# Working through nanobody mutations against a DUF4843 protein

The target is a DUF4843 domain-containing protein from Odoribacteraceae, possibly just one domain of it, and the binder is a 114-residue nanobody. All structures and outcomes here come from computational prediction, so real binding may differ.

Target sequence: MKKILYLVIVVILLVRCDKYEMVQYDQGARINFVGDMNWANPGTFKEPYWSDDVELKYSFNFGINKQGEYLRYDTVQVGVKIMGDIANVPRKVALTTKSSEENVVNVLFPDAYYVDADTTSAVFRIVIERPAVRGTECLVELTFDYENSDFEEGLEERQVIELVIQDVVSKESWGVDDRTWEMYKDYFGTYSEAKARYVITQYGEQYGGTSFSGWFRNGYMLAMYYNMLFTDLETYKQACEEDPSKPTFIDENTGEWIEFPSQAK

Starting nanobody: QVQLVESGGGLVQVGGSLRLSCVVSGSIPDLPVMGWYRQAPGKRREMVADIIDDILIVYAGSVKGRFTISRDNAKKTSYLQMNNVKPEDTGVYYCRLESRGVYWGQGTQVTVSS

Co-folded model of the target and the binder:
């Protein structure tokens, strides 16, 4: 009786081990995108914080940056996570894009990325080239090219990253309202995107950031900025005559160079 | 505080070769985008080549197949190898760095003569 019971226990254990090994070899690997928590809340973490719960939506506005008109690229890290067995060889990942408008925004990436052997995740860098046309608002869908990848489709909701790419300097995008601009109209004149782009390009590094805040708190600060704006613009126009590669700032409302009003009063 | 210094410019015969170098100095956290731009007299400064993280390279169509951009991260240096040069390659060549800011070198003259 003891010998029969021992044989039955050994047989049961052997069957379970074989079954689990066979299941591993029969499953294909599937791939998902993983988002960075900083995409929804920029600057919250110093490094990317990868999470399965983050909406796969990345937004960037080239118009709102410290470098102004000199910026050409935005670099973005994107995460991937594998469902299925670990492999002992590198596995290929190819990406592709679909744009709302053809040839408006170039998203650049190599022909292939790789998930390293013995890993189940990777981080890839893509590059977004600044659109040639200012005022651009474009939606680009970043997806897997499964035919040129070693993975199949994973979870339906984790297969597309929505890239919302803008090059816009509206009052809203710059963080100024109509009432605030009207209050300082004697210093800046009528709002134009070109004026905003000029201010960001010339002073974004010096006065920091992508917002209008702090520039116009009181009359003393305004008078100081106005003298800077008026004087610097004339010098800058002269520099543009000597160097045609410098960005020019043509007011969209007039078709002429931007101007700041004189403080004759 | 960040400085870009170009070298290697000069005279070169049509069909010849020239190698430009740009050394980055100063306090800078990383060098994600290094590039070369050029300006002929009376023309706008145009992109020649950009290299991002030494894996993604973008060339102007007019130089593709003739010029090669590369970088040495240990030396904080980018290189532009110019082969089979043409008269239209004449101009001032500027090194560019995009890293939490946009930085330019002072430029080096390249003159292609027949």
């Amino acid at each position: 009786m003891k010998k029969i019971l021992y044989l039955v226990i050994v047989v049961i254990l052997l069957v379970r081990c074989d079954k689990y090994e066979m299941v591993q070899y029969d499953q294909g690997a599937r791939i998902n995108f993983v988002g960075d928590m900083n995409w929804a809340n920029p600057g919250t973490f110093k490094e990317p914080y990868w999470s399965d719960d983050v909406e796969l939506k990345y937004s960037f506005n080239f118009g709102i940056n410290k470098q102004g008109e000199y910026l050409r690229y935005d670099t973005v890290q994107v995460g991937v996570k594998i469902m299925g067995d670990i492999a002992n060889v590198p596995r290929k990942v190819a990406l592709t894009t679909k744009s709302s408008e053809e040839n408006v925004v170039n998203v650049l990436f190599p022909d292939a990325y790789y998930v390293d052997a013995d890993t189940t995740s990777a981080v890839f860098r893509i590059v977004i080239e600044r659109p040639a046309v200012r005022g651009t608002e474009c939606l680009v869908e970043l997806t897997f090219d499964y035919e040129n990848s070693d993975f199949e489709e994973g979870l339906e909701e984790r297969q597309v990253i929505e890239l919302v790419i803008q090059d816009v300097v509206s009052k809203e995008s710059w963080g100024v309202d109509d009432r605030t601009w009207e209050m300082y109209k004697d210093y800046f004149g009528t709002y134009s995107e070109a004026k905003a782009r000029y201010v960001i390009t010339q002073y974004g590094e010096q006065y920091g950031g992508t917002s209008f805040s702090g520039w116009f708190r009181n009359g003393y600060m305004l008078a100081m900025y106005y003298n800077m704006l008026f004087t610097d613009l004339e010098t800058y126009k002269q520099a543009c005559e000597e160097d045609p590669s410098k960005p020019t700032f043509i007011d969209e409302n007039t078709g002429e160079w931007i101007e700041f009003p004189s403080q004759a009063k | 505080q960040v400085q870009l210094v170009e070298s290697g410019g000069g005279l070169v015969q049509v069909g010849g070769s020239l190698r430009l170098s740009c050394v980055v100095s100063g306090s800078i956290p990383d060098l994600p985008v290094m590039g070369w731009y050029r300006q002929a007299p009376g023309k706008r400064r145009e992109m020649v080549a950009d290299i991002i993280d030494d894996i993604l390279i973008v060339y102007a169509g007019s130089v593709k197949g003739r010029f090669t951009i590369s970088r040495d991260n240990a030396k904080k240096t980018s290189y532009l190898q110019m082969n089979n040069v043409k008269p239209e390659d004449t101009g001032v060549y500027y090194c560019r760095l995009e890293s939490r800011g946009v930085y330019w070198g002072q430029g080096t003259q390249v003159t292609v003569s027949s």

Residues are numbered sequentially along each chain, with no antibody numbering scheme.

The starting design sits across the target's Tyr70 to Tyr73 stretch, where a loop runs into a strand. The nanobody's Asp50 and Tyr37 engage target Arg72, Val33 lies against Tyr73, and CDR3 hydrogen bonds to the backbone nearby. To one side, CDR2 covers target Leu108, Phe109 and Val127 and pairs its Asp53 with Arg125. Framework Arg45 forms a salt bridge with target Asp243.

Each design is compared with its parent, the best design up to that point.

## Design 1: D50N

D50N is predicted to bind more weakly than the starting design. In the parent, CDR2's Asp50 forms a salt bridge with target Arg72, and both hydrogen bonds to and rests against Tyr73. With asparagine there, the nanobody cannot be placed reliably. Since asparagine keeps the size and drops the charge, the likely cause is the loss of a counter-charge for Arg72. Asp50 stays.

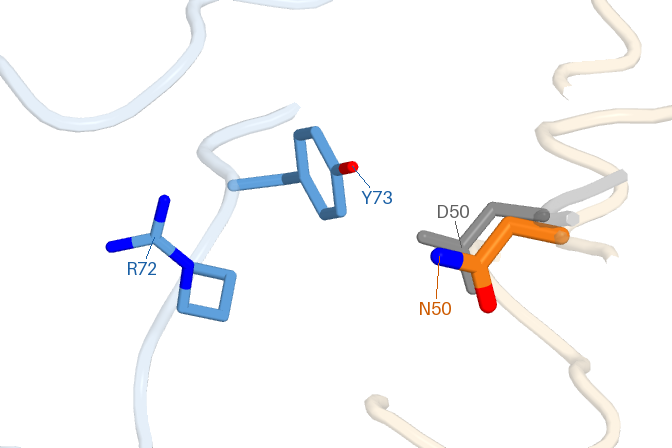
D50N beside target Arg72 and Tyr73, with the old side chain in gray, the new one in orange and target residues in blue. Throughout, dashed lines are the polar contacts of just the one model drawn; the discussion ignores those that don't recur across predictions.

## Design 2: R96S

With R96S, predicted affinity is lower. Arg96 in CDR3 hydrogen bonds to the backbone of target Tyr70, and the serine variant has no dependable binding geometry. Serine is probably too short to reach that backbone, which would remove one of CDR3's ties to the loop. The parent is unchanged.

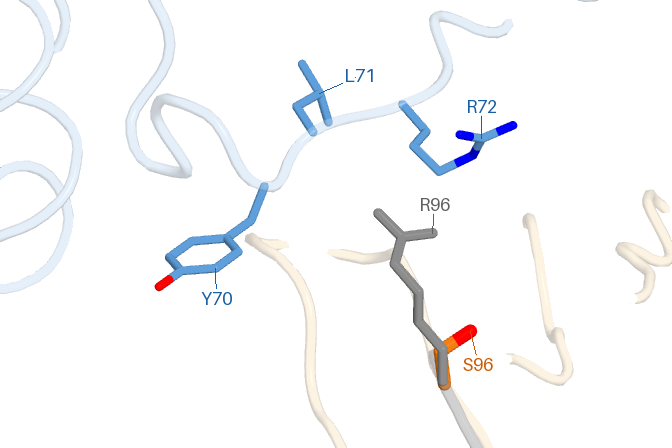
R96S laid onto the earlier design's pose, near target Tyr70, Leu71 and Arg72.

## Design 3: P32F

P32F comes out ahead in the prediction. Pro32 in CDR1 makes no consistent contact with the target, whereas phenylalanine reaches Tyr73, Thr75 and Arg125. The nanobody's Ile52 also picks up a contact with Tyr73.

These target residues lie on strands, and an aromatic ring suits the surface they offer: a tyrosine ring, a threonine methyl and the long stem of an arginine. The gain plausibly comes from covering that surface without giving up an existing contact. This design becomes the parent.

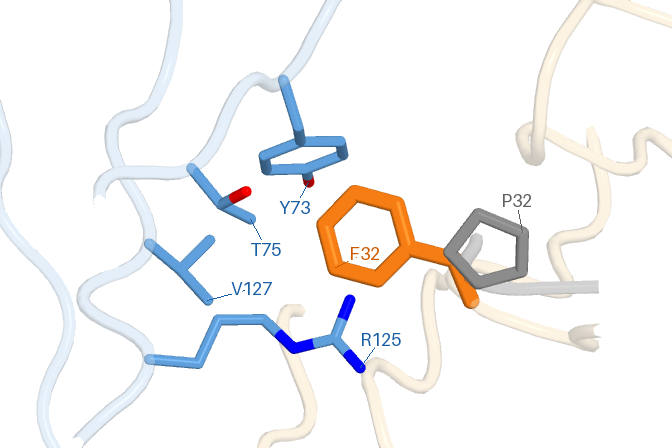
P32F with target Tyr73, Thr75, Arg125 and Val127.

## Design 4: R96S

R96S, now on the Phe32 parent, is predicted to bind much more weakly. Once more the arginine's hydrogen bond to the target's Tyr70 backbone is given up, and the placement of the nanobody becomes uncertain. The added CDR1 contacts apparently cannot stand in for it, so Arg96 is retained.

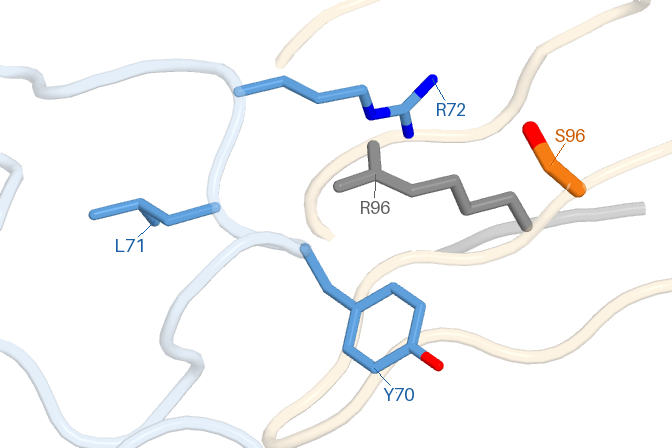
R96S on the Phe32 parent, with target Tyr70, Leu71 and Arg72.

## Design 5: G101A

G101A leaves predicted affinity about the same. Gly101 in CDR3 only grazes target Gln67. Alanine touches Glu205, and the nanobody's Phe32 adds a contact with target Asp74. Both new partners are acidic, and nonpolar contact with them may be worth little. The mutation is not carried forward.

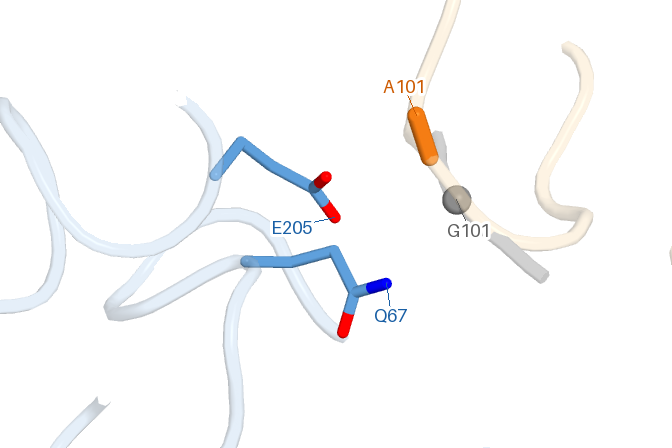
G101A with target Gln67 and Glu205.

## Design 6: D50L

Predicted affinity is far lower with D50L. Leucine branches much as aspartate does, but it can make neither the salt bridge to target Arg72 nor the hydrogen bond to Tyr73, and the model finds no convincing arrangement for the complex. As with asparagine, a similar shape without the charge seems insufficient. The parent keeps Asp50.

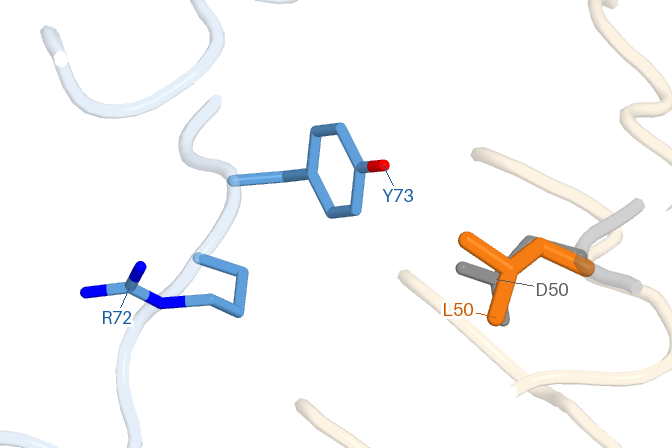
D50L next to target Arg72 and Tyr73.

## Design 7: L56A

The L56A design is predicted to bind more tightly. In the parent, CDR2's Leu56 lies against target Leu108, Phe109, Pro110 and Val127. Alanine keeps only Leu108, but the neighboring Ile55 now meets Phe109, Arg125 and Val127. Framework Met47 loses its contact with target Arg72.

Judged at position 56 alone, this would look like a loss of hydrophobic contact. A reasonable reading is that the smaller residue lets Ile55 take over the patch, and that Ile55 fits it better. The new parent carries P32F and L56A.

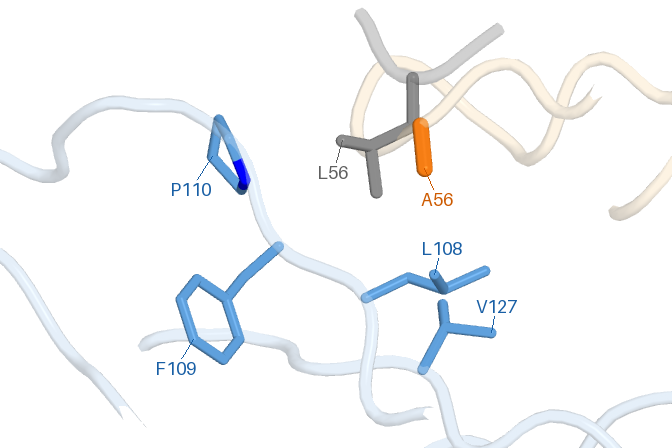
L56A with target Leu108, Phe109, Pro110 and Val127.

## Design 8: D50Y

D50Y falls well behind in the prediction. Aspartate's interactions with target Arg72 and Tyr73 give way to a complex with no trustworthy pose. Tyrosine can in principle hydrogen bond and stack against arginine, but it is neutral like the earlier replacements, and its bulk may be a further problem. It is dropped.

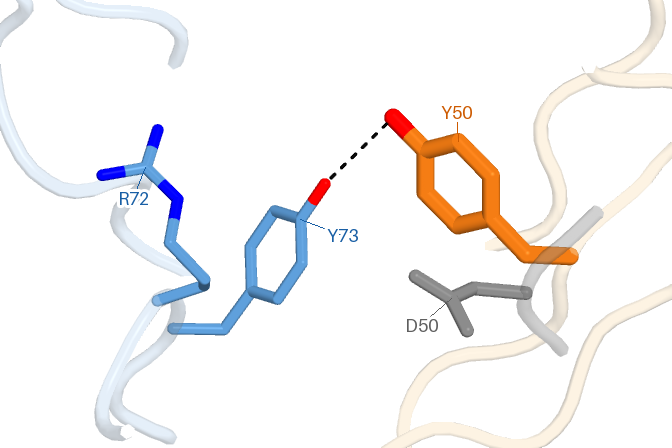
D50Y alongside target Arg72 and Tyr73.

## Design 9: I52L

I52L lowers predicted affinity. This CDR2 position touches target Tyr73 and Val127 with either side chain, so the differences lie elsewhere. The nanobody's Phe32 loses Tyr73 and Thr75, while its Leu31 gains Thr75 and Arg125 and its Glu98 comes against Arg72.

Moving the side-chain branch seems to rearrange the adjacent CDR1, and the new contacts may not repay what the phenylalanine loses. Ile52 remains.

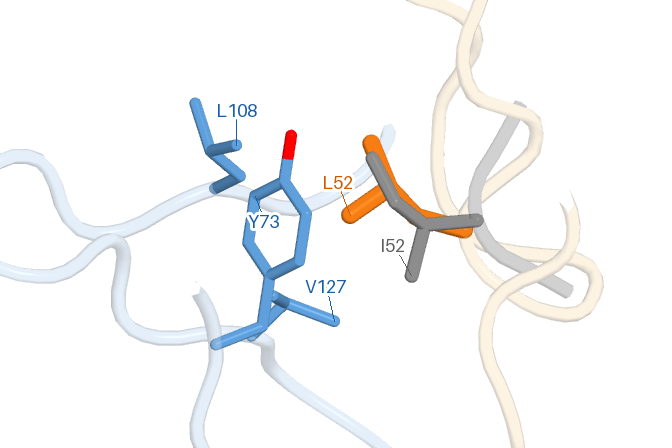
I52L with target Tyr73, Leu108 and Val127.

## Design 10: D50G

For D50G, predicted affinity is much lower. Glycine holds no lasting contact with the target, so the links from this position to Arg72 and Tyr73 are gone. CDR3 also loosens: Arg96 loses its contact with target Arg72, and Arg100 and Val102 both let go of Gln67. A new salt bridge from the nanobody's Asp54 to target Arg125 does not make up the difference.

Glycine cannot crowd the site, so the simplest explanation covering all the replacements at 50 is the missing carboxylate. The parent stands.

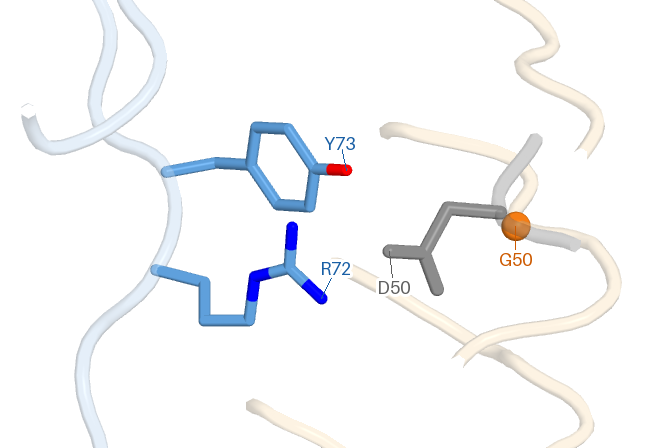
D50G with target Arg72 and Tyr73.

## Design 11: I55K

I55K is predicted to bind far more weakly. The parent's Ile55 nestles among target Phe109, Pro110, Arg125 and Val127, and lysine retains only Pro110. The nanobody's Val58 gains contact with Leu108, while Val102 loses Gln67. A flexible, charged chain is probably a poor match for this largely nonpolar patch, particularly with positive Arg125 beside it. Isoleucine is kept.

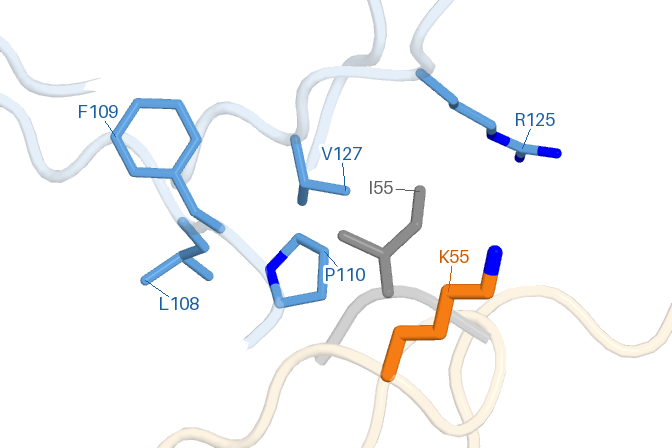
I55K with target Leu108, Phe109, Pro110, Arg125 and Val127.

## Design 12: R100S

R100S comes out far ahead in the prediction. Position 100 in CDR3 hydrogen bonds to target Gln67 through its own backbone, and serine preserves that bond. The contacts are unchanged and do not explain the gain. Removing a long, charged side chain with no partner might help the loop settle, but that is a guess. R100S joins P32F and L56A in the parent.

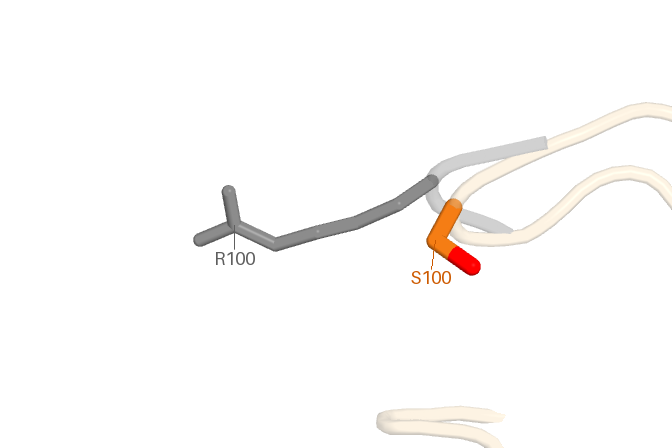
R100S, with no target residue close enough to be drawn.

## Design 13: I55Y

With I55Y, the design is predicted to bind much more weakly. Ile55 contacts target Phe109, Arg125 and Val127 in this parent. Tyrosine keeps Arg125 and Val127, adds Pro110 and hydrogen bonds to the Arg125 backbone, but loses Phe109. The nanobody's Val58 again gains Leu108.

Both lysine and tyrosine give up Phe109, which suggests that a compact aliphatic fit here matters more than an extra hydrogen bond. The mutation is set aside.

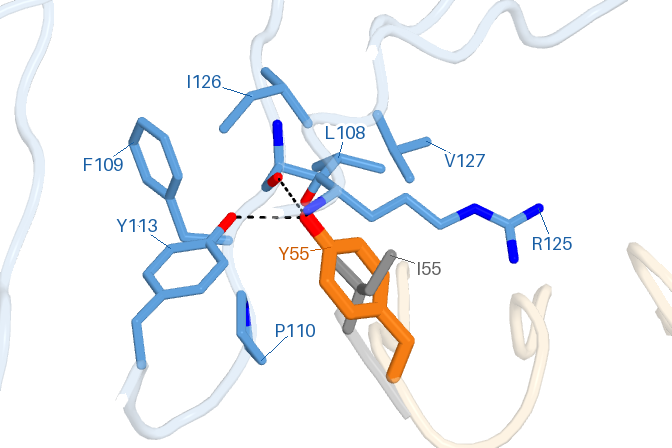
I55Y with target Leu108, Phe109, Pro110, Tyr113, Arg125, Ile126 and Val127.

## Design 14: V58A

V58A ends up well behind in the prediction. Val58 in CDR2 only brushes target Tyr73 and Leu108, and alanine makes no persistent contact. Such light contacts hardly account for so large a drop. Valine may also support the shape of CDR2, since its branched side chain favors an extended backbone. Val58 stays.

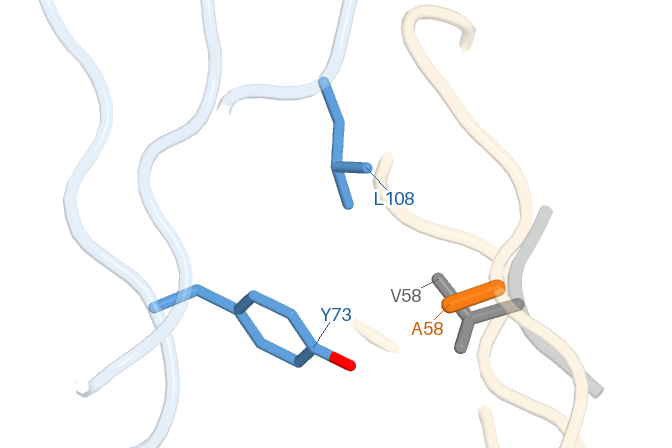
V58A with target Tyr73 and Leu108.

## The resulting nanobody

The best overall is design 12, with P32F, L56A and R100S. It is predicted to bind much more tightly than the starting design, and its interface is modelled with confidence.

Final sequence: QVQLVESGGGLVQVGGSLRLSCVVSGSIPDLFVMGWYRQAPGKRREMVADIIDDIAIVYAGSVKGRFTISRDNAKKTSYLQMNNVKPEDTGVYYCRLESSGVYWGQGTQVTVSS

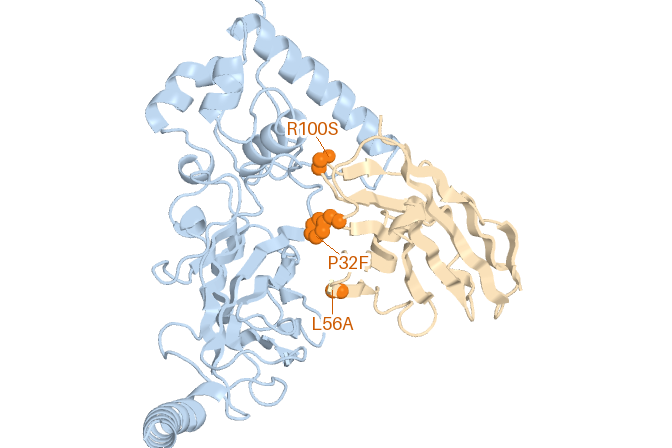
The whole final complex, with the target in pale blue, the nanobody in pale orange and side chains that differ from the start as orange spheres.

## What this target wants from a binder

The predictions favor a polar anchor around target Tyr70 to Tyr73. On the nanobody, that means aspartate at 50 facing Arg72 and Tyr73, and the long arginine at 96 reaching the Tyr70 backbone. Every uncharged replacement tried at these positions lowers predicted affinity. The nanobody's Tyr37, Arg45, Asp53 and Glu98 also keep their polar contacts in the final model, though none was tested by mutation.

Beside the anchor, the predictions favor closely fitted nonpolar side chains: phenylalanine at 32 over target Tyr73 and Thr75, isoleucine at 52 against Tyr73 and Val127, and isoleucine at 55 against Phe109, Arg125 and Val127. They also prefer the small alanine to leucine at 56, and serine to arginine at 100, where the contact is through the backbone.

By the same predictions, avoid lysine or tyrosine at 55, leucine at 52 and alanine at 58. When judging a new mutation, check what its neighbors gain and lose as well as what it touches itself.